# Designing a minibinder against a Sanguibacter DUF892 protein

The target is a DUF892 family protein from Sanguibacter.

Target sequence: MSTTIEPRLLSIYLNDHVTGATAGLQRVQRMASAYDRPSLAAALSRFEQEFTEERQWLVRTAVSLGVTRNKPKALLASVAETVGRLKLNGRAVEQSPLSPLLELEILRGAVLGKLSGWQTLEAHAAGLGLSPEQVEHLHHLQRQAVAQKDTISALLEEIRPEAFSS

Starting binder: LKDEVRYLIENSGLSEEHQSVSYEIFMLVYNYFEDNRDLSDDEVEEVVDMVLRIVRGHADEDGTPESYAMYYLVRRALRLLAEWAESR

None of these binders has been made or tested, so every structure and binding effect is a computed prediction.

## Binder helix 2 and the adjoining loop

Binder Glu24 lies against target Arg30 and Thr82 and forms a salt bridge with Arg85, while binder Leu28 rests on target Gln26, Ser78 and Val79. Does changing glutamate 24 to tyrosine and leucine 28 to valine cost us any binding?

Prediction: Yes, a great deal, and the starting design remains the running best. The candidate cannot be placed reliably on the target. Losing the charge pair and shortening the leucine could each contribute.

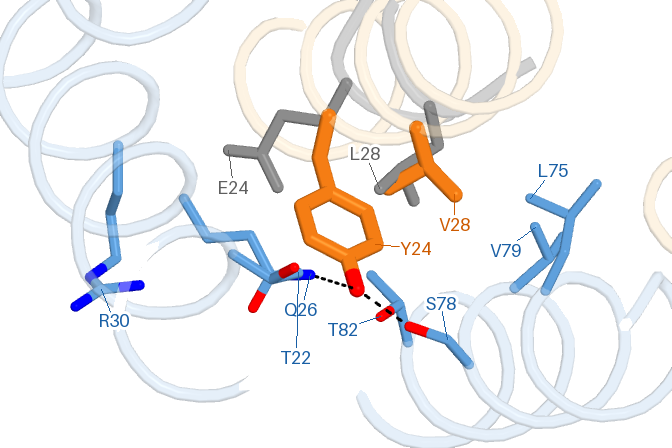
Glutamate 24 to tyrosine and leucine 28 to valine near target Gln26, Arg30, Val79 and Thr82, with old side chains gray, new ones orange and target residues blue. In every panel, a dashed line is a polar contact in that particular model; the discussion ignores those that don't recur across predictions.

Binder Tyr32 leans on target Pro72 and Leu75, and the binder's loop residue Arg37 has no lasting partner. Do tyrosine 32 to tryptophan and arginine 37 to asparagine make the binder stick better?

Prediction: No, binding stays roughly where it was, and neither is kept. Trp32 meets the same residues and Asn37 stays free. A larger ring seems to fit without adding anything.

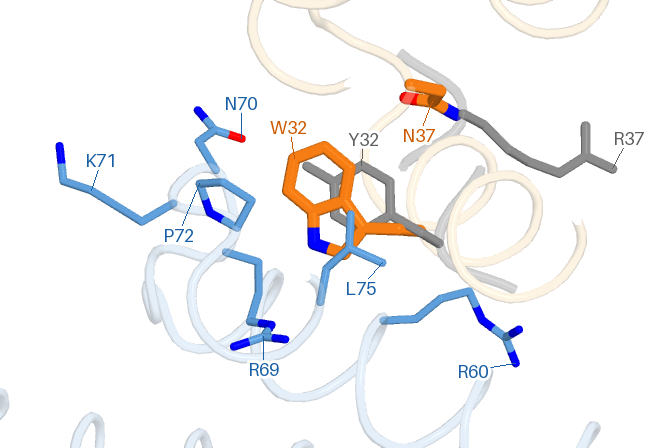
Tyrosine 32 to tryptophan and arginine 37 to asparagine, with target Arg60, Pro72 and Leu75.

Binder Glu17 touches target Leu86 and hydrogen bonds to Asn89, whereas Leu80, in binder helix 4, makes no regular contact. Would a candidate with glutamate 17 to leucine and leucine 80 to alanine bind better or worse than the running best?

Prediction: About the same, so the running best stands. Leu17 keeps target Leu86 but loses Asn89, and Ala80 remains out of contact. Nonpolar packing may offset the missing hydrogen bond.

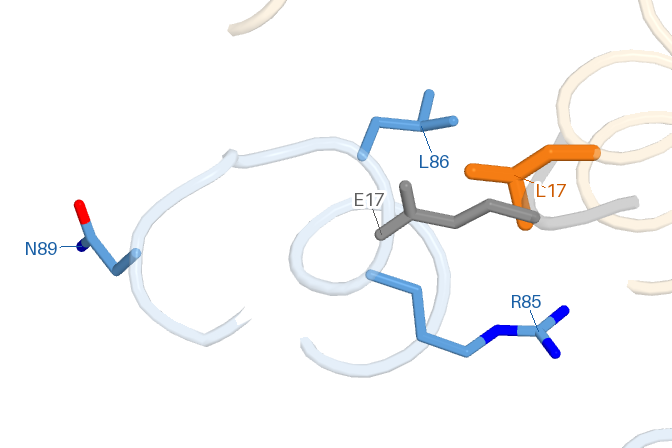
Glutamate 17 to leucine, beside target Arg85, Leu86 and Asn89.

Return to binder Tyr32, over target Pro72 and Leu75, and add Val55 of binder helix 3, which grazes target Val79 and Val83. What do tyrosine 32 to leucine and valine 55 to isoleucine do to affinity?

Prediction: Affinity decreases, and both are dropped. No dependable binding arrangement emerges. Since tryptophan was tolerated, position 32 may need an aromatic ring, a common partner for proline, though crowding by Ile55 is also possible.

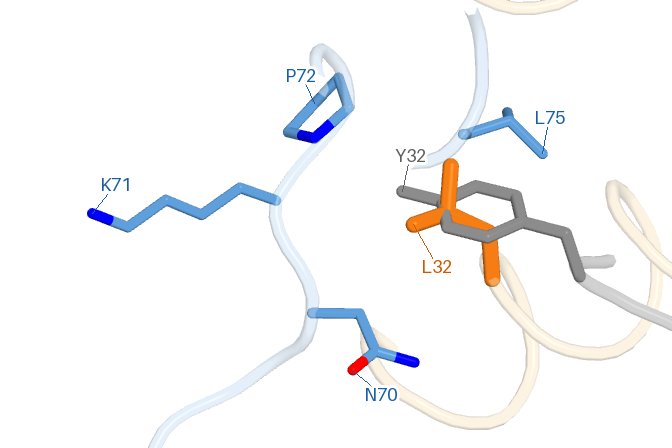
Tyrosine 32 to leucine, near target Pro72 and Leu75.

## Binder helix 3 and its neighbors

Binder Asp35 forms a salt bridge with target Arg55 and touches Val59, and binder Glu61 pairs with target Lys87. With aspartate 35 to tryptophan and glutamate 61 to aspartate, would you call the result a stronger or weaker binder?

Prediction: Weaker, so neither is retained. The candidate's position on the target is uncertain. Tryptophan cannot replace a salt bridge, and the shorter acid at 61 may struggle to reach its partner.

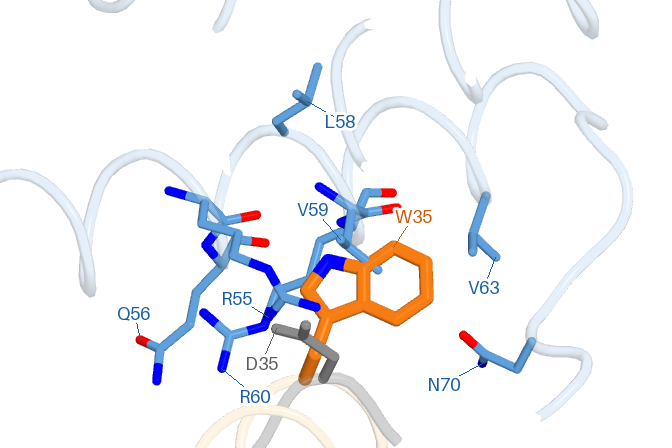
Aspartate 35 to tryptophan, overlaid on the running best's pose near target Arg55 and Val59.

Binder His58 sits against target Val83, Leu86 and Lys87, while binder Arg37 has no steady partner. Is any binding lost with arginine 37 to lysine and histidine 58 to isoleucine?

Prediction: Yes, binding suffers, and the pair is discarded. Lys37 is also unengaged, and Ile58 retains only target Val83. The histidine ring probably spans this patch better than a branched side chain.

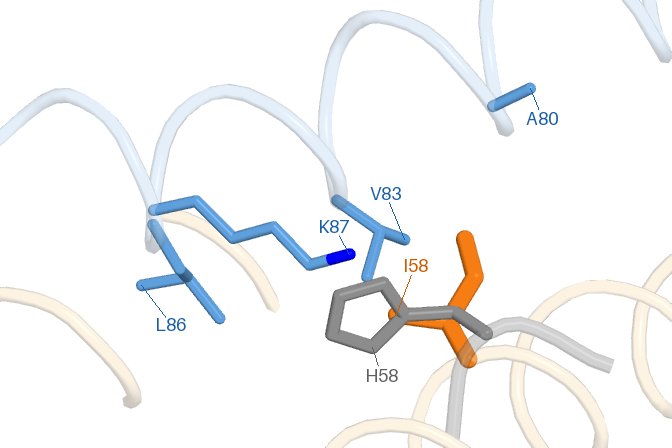
Histidine 58 to isoleucine, with target Val83, Leu86 and Lys87.

On helix 2, binder Val21 contacts target Thr82 and Leu86, and binder Ile25 contacts target Val79 and Val83. In your view, do valine 21 to isoleucine and isoleucine 25 to glutamine improve the binder's hold?

Prediction: No, they make binding worse and are left behind. The model finds no convincing placement. A long polar side chain may sit poorly against the target's valines, or Ile21 may be too large.

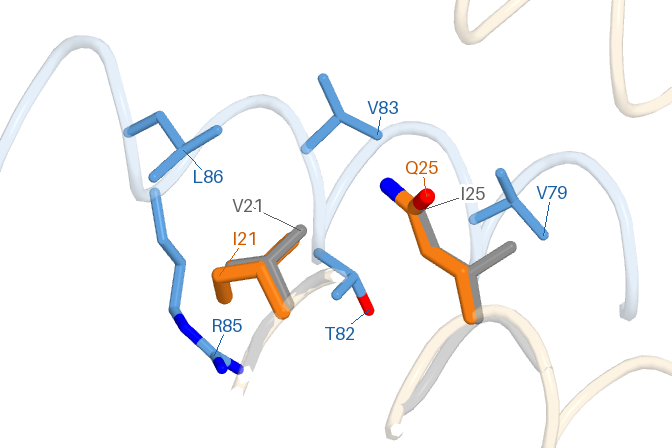
Valine 21 to isoleucine and isoleucine 25 to glutamine, overlaid on the running best's pose by target Val79, Thr82, Val83 and Leu86.

Now combine valine 21 to isoleucine, at target Thr82 and Leu86, with glutamate 61 to isoleucine, at the salt bridge to target Lys87. Is this candidate better or worse than the running best?

Prediction: Neither; binding is about the same, and nothing carries forward. Ile21 keeps valine's partners, Ile61 disengages, and binder Ile25 loses target Val79. With Ile21 tolerated and the Lys87 bridge apparently dispensable, Gln25 and Trp35 become the likelier causes of those earlier losses.

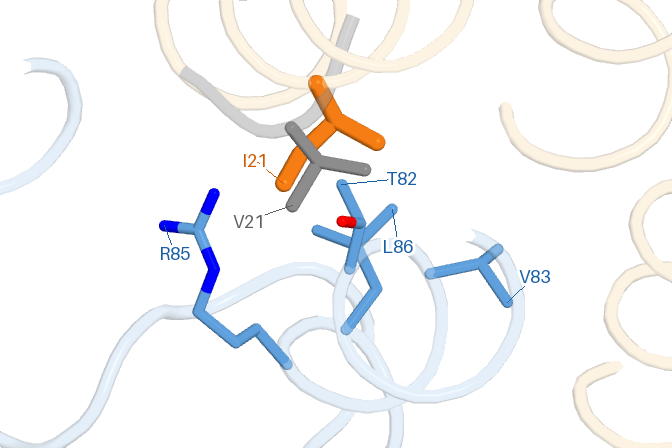
Valine 21 to isoleucine, beside target Thr82 and Leu86.

Binder Glu34 has no consistent contact, and binder Val47 only brushes target Leu75. How do glutamate 34 to aspartate and valine 47 to phenylalanine affect affinity?

Prediction: Affinity falls, and the running best is unchanged. Asp34 stays unpaired. Phe47 reaches target Pro72, but binder Met50 loses that contact, so the ring may be displacing a useful neighbor. A cost from Asp34 cannot be excluded.

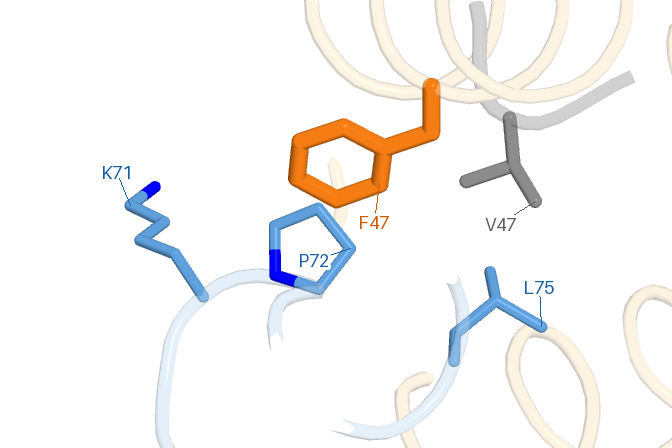
Valine 47 to phenylalanine, near target Lys71, Pro72 and Leu75.

## The binder surface around target Gln26 and Gln29

Arg6, in binder helix 1, has no regular target partner, and binder Asn31 skims target Leu25, Gln29 and Arg55. Would arginine 6 to lysine and asparagine 31 to methionine give a stronger or weaker binder?

Prediction: Stronger, and this candidate becomes the running best. Met31 settles against target Thr22, Gln26 and Arg55. Binder Glu24 gains a hydrogen bond involving the backbone with target Gln26, and binder Asn36 meets target Arg69. Methionine's flexible length plausibly fills space that asparagine left open. Lys6 makes no steady contact, although its share is not tested separately.

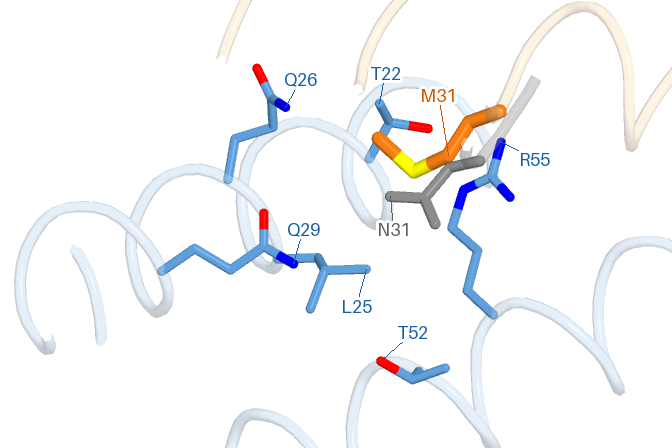
Asparagine 31 to methionine, among target Thr22, Leu25, Gln26 and Arg55.

Binder Met27 now lightly touches target Gln26 and Gln29, and binder Glu86 is unengaged. Do methionine 27 to glutamine and glutamate 86 to glutamine cost anything?

Prediction: No cost; binding holds, but neither is adopted. Gln27 hydrogen bonds to target Gln29, Gln86 stays free, and binder Val51 gains target Leu75. Meanwhile binder Met31 loses target Gln26, and binder Asp38 loses its salt bridge to target Arg69. These shifts may cancel.

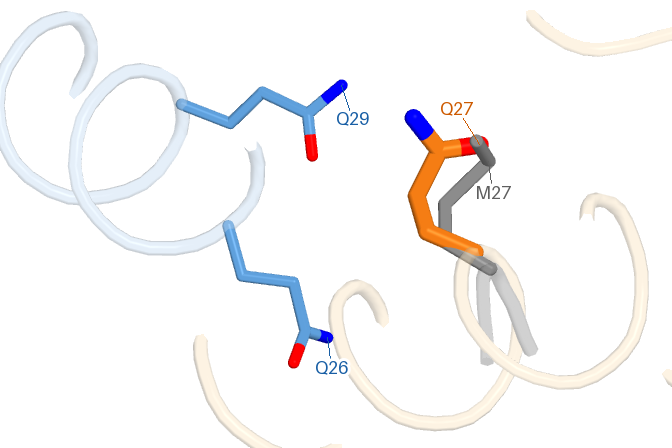
Methionine 27 to glutamine, facing target Gln26 and Gln29.

Binder Glu17 touches target Leu86 and lies near the similarly charged Glu94, while binder Met27 remains at the fringe of target Gln26 and Gln29. Do glutamate 17 to valine and methionine 27 to tyrosine help the binder stick?

Prediction: Yes, binding improves, and both enter the running best. Val17 keeps target Leu86 without the charge conflict, and Tyr27 lies against target Gln29. Either could help, though Leu17 also removed the acid in an earlier candidate with no net gain.

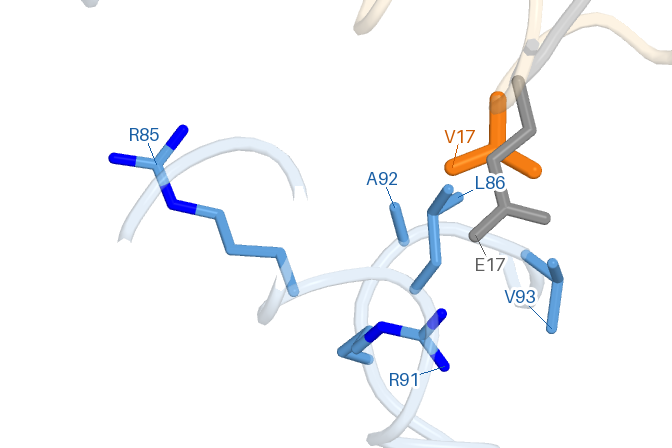
Glutamate 17 to valine, near target Arg85 and Leu86.

## Binder position 24 and along helix 2

Binder Glu24 now contacts target Gln26 and Thr82 and forms salt bridges with Arg30 and Arg85. Binder Glu34 has no steady partner. Would glutamate 24 to arginine with glutamate 34 to aspartate bind better or worse than the running best?

Prediction: Far worse, and both are rejected. Arg24 keeps target Thr82 but brings positive charge close to Arg30 and Arg85. Asp34 gains a hydrogen bond to target Gln56 and a salt bridge to Arg60, which binder Arg37 also approaches, and binder Tyr27 hydrogen bonds to target Thr52. In this arrangement, repulsion may outweigh the new bonds.

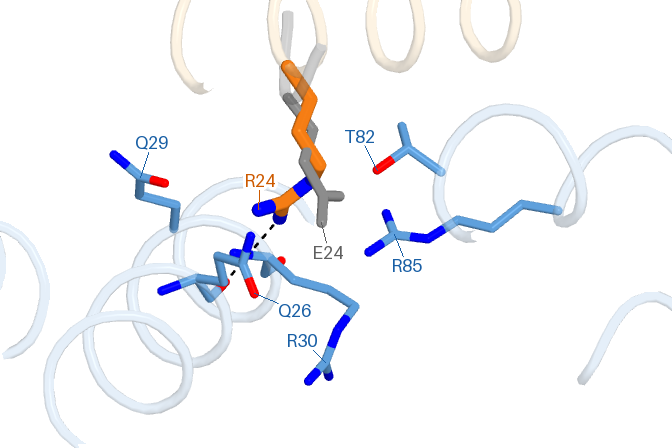
Glutamate 24 to arginine, with target Arg30, Thr82 and Arg85.

Binder Val17 rests on target Leu86, and binder Glu24 still bridges target Arg30 and Arg85. Evaluate the effect on affinity of valine 17 to leucine and glutamate 24 to arginine.

Prediction: Affinity drops sharply, so neither stays. Leu17 adds target Asn89. Arg24 hydrogen bonds to target Gln26 and Gln29 and touches Thr82, but presses against the positive Arg85, while binder Ile25 loses target Val83. Since Leu17 was tolerated before, this placement of Arg24 is the likelier problem.

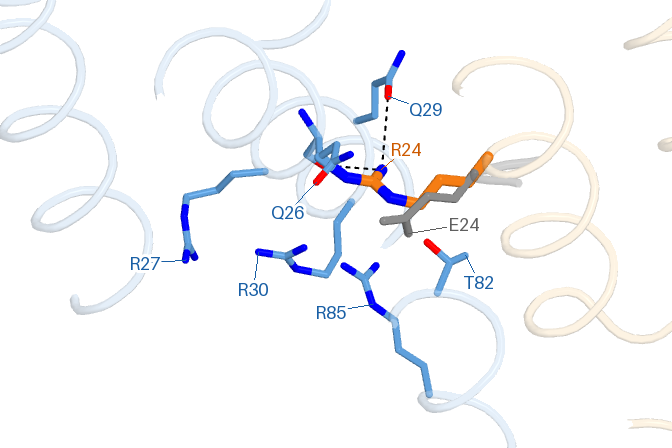
Glutamate 24 to arginine, among target Gln26, Gln29, Thr82 and Arg85.

Take binder Glu24 again, with its salt bridges, and binder Leu28, over target Gln26, Ser78 and Val79. Do glutamate 24 to histidine and leucine 28 to asparagine make a stronger or weaker binder?

Prediction: Much weaker, leaving the running best in place. His24 scarcely reaches target Thr82 and Arg85, and Asn28 trades leucine's packing for a hydrogen bond to target Ser78. That bond probably cannot repay the lost charge pairs and nonpolar contact.

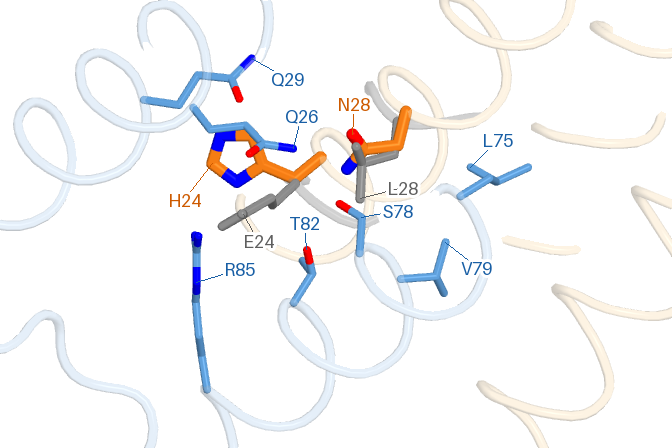
Glutamate 24 to histidine and leucine 28 to asparagine, near target Ser78, Val79, Thr82 and Arg85.

Next to Glu24 and its target partners Arg30 and Arg85, binder Ile25 covers target Val79 and Val83. Does changing glutamate 24 to arginine and isoleucine 25 to threonine cost us binding?

Prediction: No, it gains binding and becomes the running best. Arg24 lies along target Gln26, Gln29, Arg30 and Thr82, still near Arg30's charge but no longer close to Arg85's. Thr25 keeps target Val79. Binder Val21 gains target Val83, and binder Ser20 and Tyr27 hydrogen bond to target Ser33 and Thr52, respectively. The smaller threonine, branched like isoleucine, may let the helix settle so that arginine fits, but Thr25 is never tested alone.

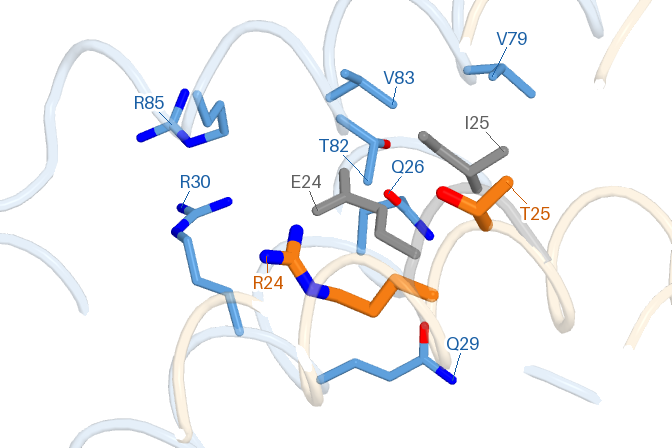
Glutamate 24 to arginine and isoleucine 25 to threonine, with target Gln26, Gln29, Arg30, Val79 and Thr82.

Binder Val29 makes glancing contact with target Leu75, as binder Glu34 does with target Gln56 and Arg60. Do valine 29 to threonine and glutamate 34 to aspartate tighten binding?

Prediction: No, binding becomes far worse, and neither is kept. Thr29 still grazes target Leu75, Asp34 disengages, and binder Tyr32 gains target Lys71. Binder Ser20 loses its bond to target Ser33, and binder Arg24 shifts from target Arg30 toward Arg85. The local contacts do not explain so large a loss, though these distant shifts might.

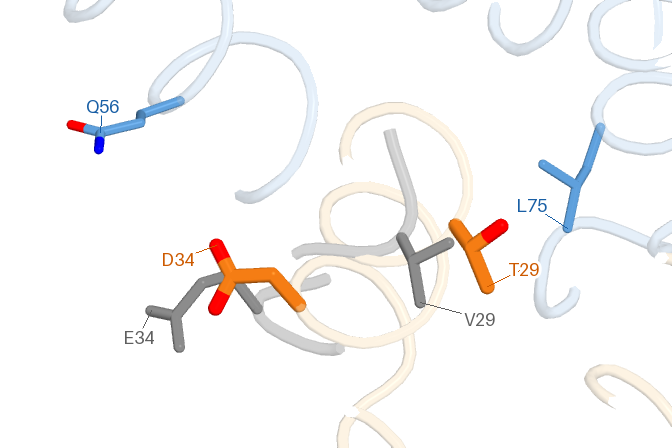
Valine 29 to threonine and glutamate 34 to aspartate, with target Gln56 and Leu75.

## The whole interface

The overall best design carries arginine 6 to lysine, glutamate 17 to valine, glutamate 24 to arginine, isoleucine 25 to threonine, methionine 27 to tyrosine and asparagine 31 to methionine. It is predicted to bind far better than the starting design, with a confidently modelled interface.

Final binder: LKDEVKYLIENSGLSEVHQSVSYRTFYLVYMYFEDNRDLSDDEVEEVVDMVLRIVRGHADEDGTPESYAMYYLVRRALRLLAEWAESR

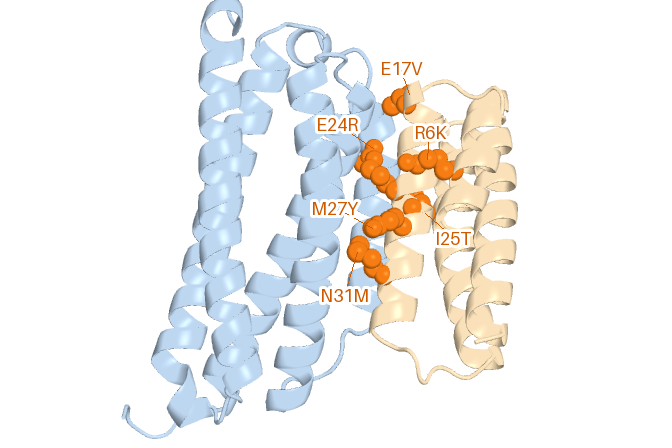
The final complex, with the target pale blue, the binder pale orange and side chains that differ from the start as orange spheres.

The predictions favor a binder that covers the target's nonpolar strip of Pro72, Leu75, Leu76, Val79, Val83 and Leu86. Binder Val21, Leu28, Met50, Val51 and Ile54 supply much of that cover, joined by His18 and Met70 at target Leu86. They also favor an aromatic ring at binder position 32 and histidine at 58. On the more polar neighboring surface, the favored binder residues are Tyr27 toward target Gln29 and Thr52, Met31 toward target Leu25 and Arg55, and Asp35 paired with target Arg55.

Binder positions 24 and 25 are best chosen together. With Ile25, the predictions favor glutamate at 24, and arginine is favored only alongside Thr25, in a pose that keeps its charge away from target Arg85. Candidates with a smaller residue at binder position 28, glutamine at 25, aspartate at 34, or a bulky ring at 35 or 47 all lose predicted binding. Each of those substitutions came with a partner, so they are choices to approach with caution, and their individual costs remain uncertain.